Mutating a minibinder against a DUF4915 domain-containing protein

The starting design is a 77-residue minibinder that lays its first strand and a helix against its target, a DUF4915 domain-containing protein. Every structure and outcome here comes from computation, not from an experiment.

Target sequence: MTRLPKTLDVAAFLARPLDPLVFYDILPSDGWSVRGLPEKPVIGDLVDRLLAATVDTVAEGDLDLIRAALLGGGADQERDERLTALADHASRLYSRLLEGGKSRRPLRMKLQQLNFFLRDWLDRDVDVVRDVQGETLLGAPAPWDWLDLEGGGRLLLISGPDNVRWHWQGKSGGQSCGYPSQLDLIAPGRISIGSIFSNGADVFDNGTIDHVEHHRPIVLMFSMAAELWAVDYDGHVFPIGDHAAGVKLPIRQVDRARRIGDRLYLSDWTAPGVIVVVELGSLACRVQALPGILLLNDICEGAKGFYAVCKQQGNVFAFDHAFMPRGERLGFGRGKGRLFDPLTVRCSGDQLQVLNWITGSLILLKAF

Starting binder: GVEYLLLKYYKFVVNANSGKEYDVKVYILESEELEDDIVKLVIIIESDDGVEVDEMEVPKDDAIEIVREVLDELKNQ

Residues belong to the binder unless marked as the target's. Along the first strand, L6 makes a backbone hydrogen bond to target Q312, K8 forms a salt bridge with target D255, and Y10 and F12 share an aromatic patch made of target W144, Y179 and F197. The helix brings I64, V67 and R68 against target F197, while D61 and E65 pair with target arginines. Each mutant is compared with the baseline, the best design so far.

Mutant 1. Is the F12S, V39M, E55L mutant predicted to bind the target worse? Result: Yes, far worse. In the baseline, F12 rests against target Y179 and F197, while V39 and E55, on later strands, only graze the target. The mutant cannot be placed reliably, so its contacts are unknown. Losing a ring from the aromatic patch is the likeliest cause, though F12S is not tested alone.

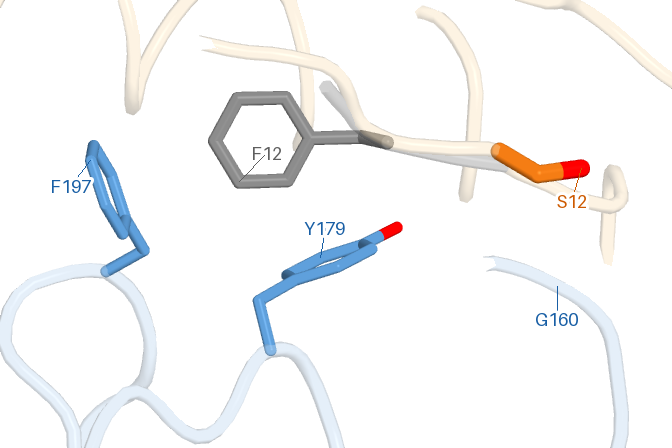
F12S, overlaid on the baseline pose near target Y179 and F197, with the old side chain gray, the new one orange and target residues blue. Only one of the repeated predictions is pictured each time, with dashes for its possible hydrogen bonds; only those that persist from model to model count as bonds in the text.

Mutant 2. Is predicted binding preserved, improved or reduced after Y9F, Y27F and I28T? Result: Preserved, and the baseline stays. The pose shifts, with F9 keeping target W357 and adding target I358. On the second strand, F27 finds target L14 where tyrosine had no steady partner, and T28 meets target W269 as isoleucine did. The added hydrophobic contacts bring no clear net gain.

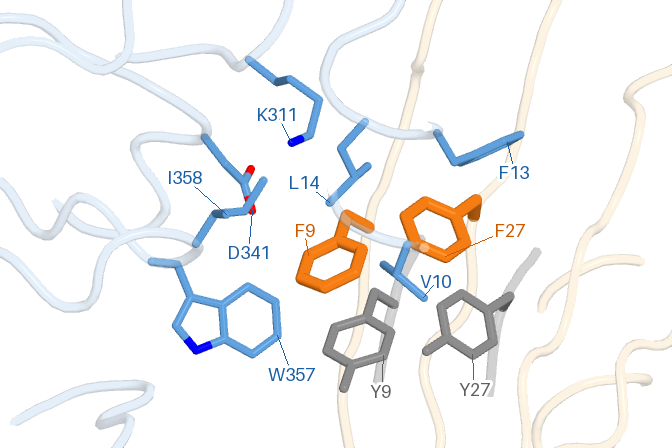
Y9F and Y27F, with target L14, W357 and I358.

Mutant 3. Are L5I, Y9F and L71F predicted to improve on the baseline? Result: No, they are a step backward. As the binder shifts, position 5 loses its backbone hydrogen bond to target Y24 and picks up target M109. F9 again adds target I358, and F71 on the helix adds target F197. Since mutant 2 tolerates Y9F, suspicion falls on the other two mutations.

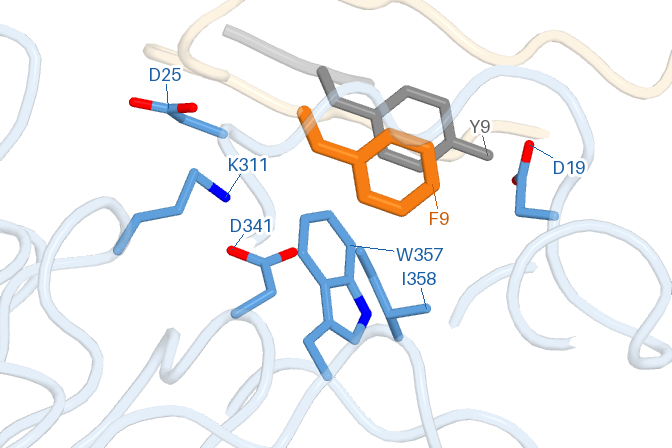
Y9F beside target K311, W357 and I358.

Mutant 4. Do L6P, E30F and R68L leave modelled binding better or worse? Result: Worse. P6 keeps the backbone bond to target Q312 but trades target K311 for target Y24. L68 still lies against target F197 and P217, and position 30 has no steady contact either way. The pose moves, and I64 loses target I196. Proline often distorts strands, which may outweigh removing a positive charge near target R216.

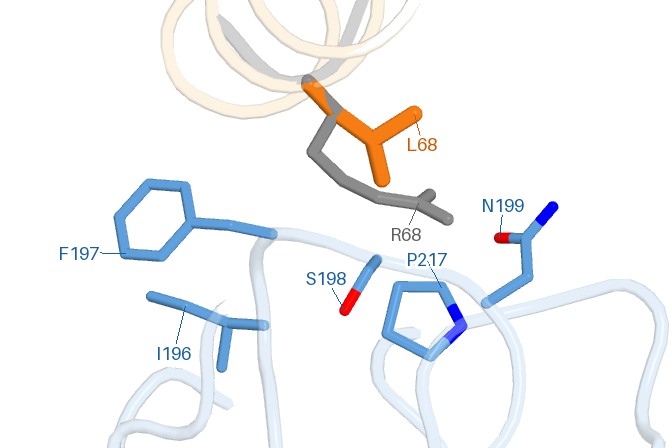
R68L near target F197 and P217, with the old binder overlaid on the new pose.

Mutant 5. Do K11Y and E69M weaken the binder's predicted hold? Result: No, the modelled hold becomes firmer, and this mutant is the new baseline. K11 lay against target W357, whereas Y11 meets target A142 and S159 and makes a backbone hydrogen bond to that serine. Nearby, V13 bonds to the same serine, backbone to backbone. Helix position 69 has no steady contact before or after, so better anchoring of the strand is the probable explanation.

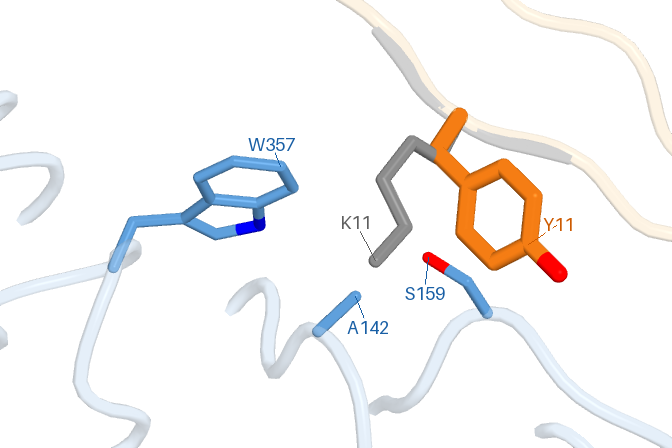
K11Y with target A142, S159 and W357, the old binder overlaid on the new pose.

Mutant 6. Is the K8L, D36E mutant expected to bind worse? Result: Yes, worse. K8 had a salt bridge to target D255 and a hydrogen bond to target N297. Leucine's side chain can make neither, and it settles against target W357. In the shifted pose, L7 loses its backbone bond to target Q312. New contacts, including loop residue E36 against target R105, apparently fail to compensate.

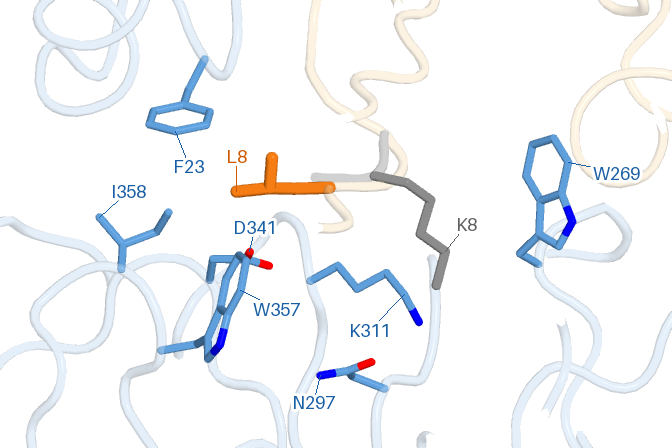
K8L among target W269, N297 and W357.

Mutant 7. Following Y9D, K40Y and K60N, is computed binding preserved, improved or reduced? Result: Improved, and all three join the baseline. Position 9 swaps packing against target W357 for a salt bridge with target K311, despite the like charge of target D341 nearby. On the helix, N60 keeps target W269 and T270 and adds a hydrogen bond to target R252, plausibly a better neighbor for a neutral amide than for lysine. Position 40 still lacks a steady partner. The pose also shifts, bringing Y11 against target W357, so credit is hard to divide.

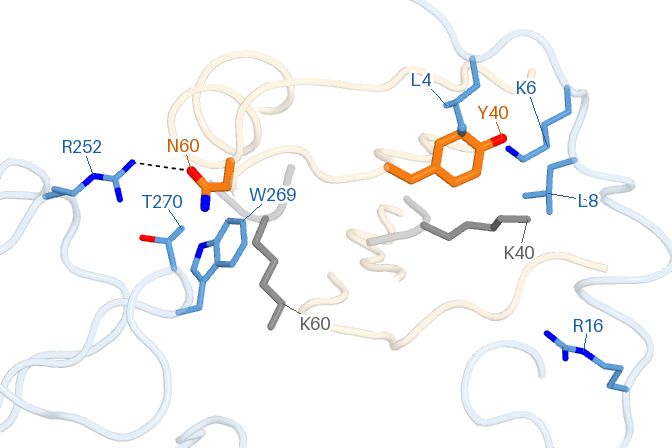
K60N and K40Y, with target L8, R252, W269 and T270.

Mutant 8. Is the E32D, E35D, D61I mutant a predicted improvement? Result: Yes, and it becomes the baseline. Loop positions 32 and 35 make no lasting contact in either form. D61 had a salt bridge to target R252 and a hydrogen bond to target Q253, while I61 simply leans on that arginine. Elsewhere, Y27 gains target F23. Packing may be worth more here than polar bonds that compete with water, but the contacts do not settle it.

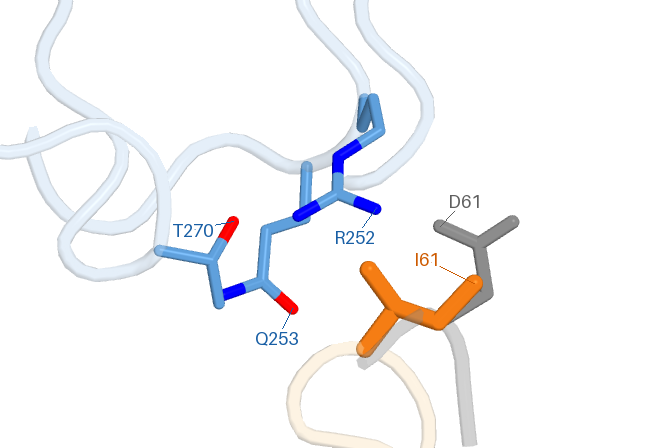
D61I beside target R252, Q253 and T270.

Mutant 9. Do L6Q and V14G make predicted binding better or worse? Result: Far worse. Q6 stays against target K311 but loses the backbone bond to target Q312, and G14 has no side chain to replace valine's contact with target Y179. The binder shifts, and the salt bridge from K8 to target D255 breaks. Changing both ends of the strand may loosen its whole length.

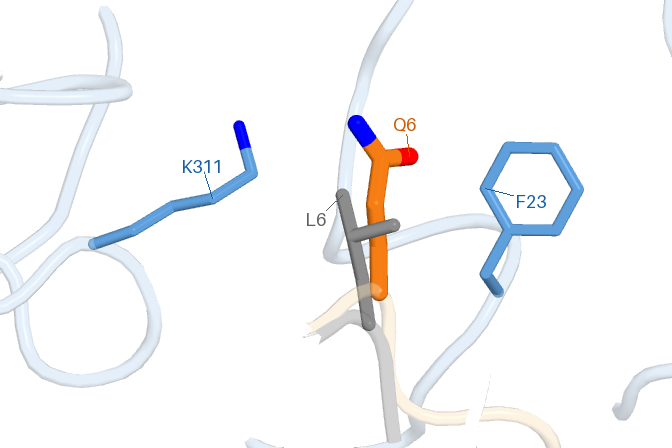
L6Q with target F23 and K311.

Mutant 10. Do L7N, E30I and V53T reduce the modelled hold on the target? Result: Yes, the predicted hold is reduced. N7 keeps leucine's contacts with target W269, L295 and Q312, although a polar amide probably suits the first two less well. On the fourth strand, T53 loses valine's contact with target V10, while position 30 again finds no partner. The pose changes, and L6 slips off target K311.

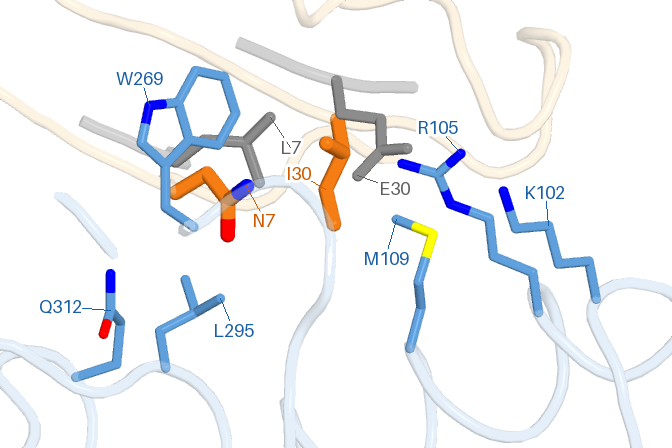
L7N and E30I, with target R105, W269, L295 and Q312.

Mutant 11. Is the Y11E, I28L, V39F mutant predicted to bind worse? Result: Yes, by a wide margin. In the baseline, Y11 touches target A142, S159 and W357, I28 sits against target W269, and V39 just brushes that tryptophan. No trustworthy pose emerges for the mutant. Replacing a well-packed ring with a charge is a plausible cause, but mutant 1 also changes V39, so that position may contribute.

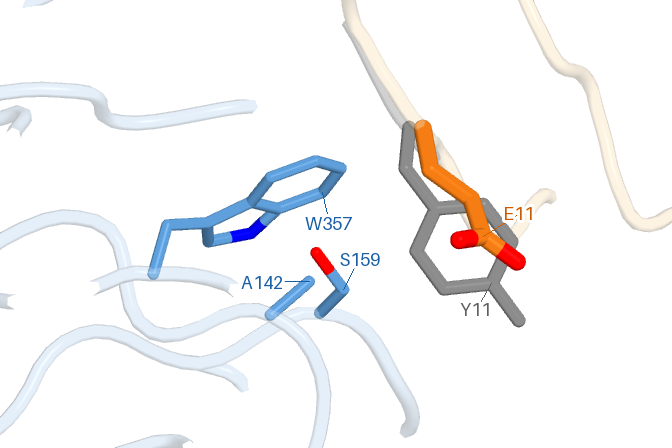
Y11E, overlaid on the baseline pose near target A142, S159 and W357.

Mutant 12. Do E21W, Y40S and I64V preserve, improve or reduce expected binding? Result: It is roughly preserved, so the baseline stands. On the second strand, W21 turns a glancing touch of target P161 into real packing, while S40 gives up a faint contact with target V10. V64 keeps target I196, F197 and Y233 despite a shifted pose, suggesting that this site accepts a smaller branched side chain.

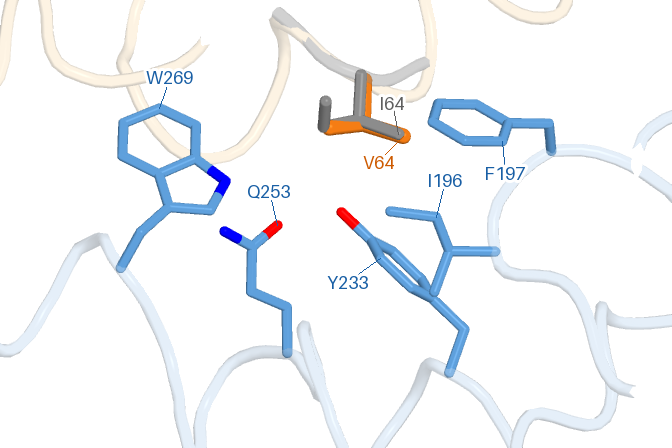
I64V among target I196, F197 and Y233.

Mutant 13. Are E3I and R68T predicted to be an advance on the baseline? Result: No, a step backward. R68 lay along target F197 and P217 and hydrogen-bonded to target N199, but the short T68 scarcely reaches target I196 and F197. The pose shifts, and loop position 3, previously without a steady partner, meets target M109 and K110. That gain seems too little to replace arginine's reach.

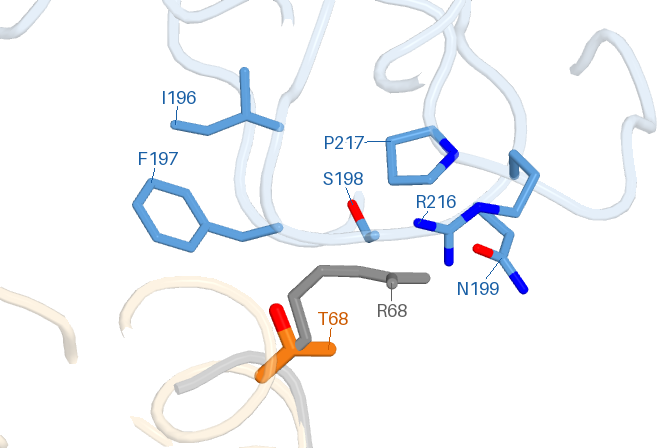
R68T near target F197, N199, R216 and P217.

The best design overall is mutant 8, which has a confidently modelled interface and is predicted to bind far better than the start. It carries Y9D, K11Y, E32D, E35D, K40Y, K60N, D61I and E69M.

Final binder: GVEYLLLKDYYFVVNANSGKEYDVKVYILESDELDDDIVYLVIIIESDDGVEVDEMEVPNIDAIEIVRMVLDELKNQ

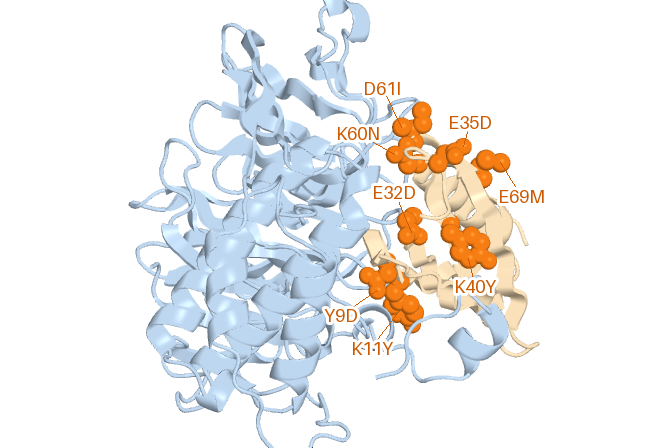
The final complex, with the target pale blue, the binder pale orange and side chains that differ from the start as orange spheres.

What does this target want? Because the mutations come in groups, each preference is an inference. On the first strand, the predictions favor hydrophobic side chains at 6, 7 and 14 and aromatic rings at 10 through 12, with backbone bonds to target Q312 and S159. They also favor matched charges, K8 for target D255 and D9 for target K311.

On the helix, they favor a neutral hydrogen-bonding residue at 60 and a hydrophobic one at 61 beside target R252, isoleucine or valine at 64, and a long arginine at 68 across target F197. They disfavor putting proline or glycine in the first strand, removing its rings at 11 or 12, and gaining peripheral contacts at the expense of these central ones.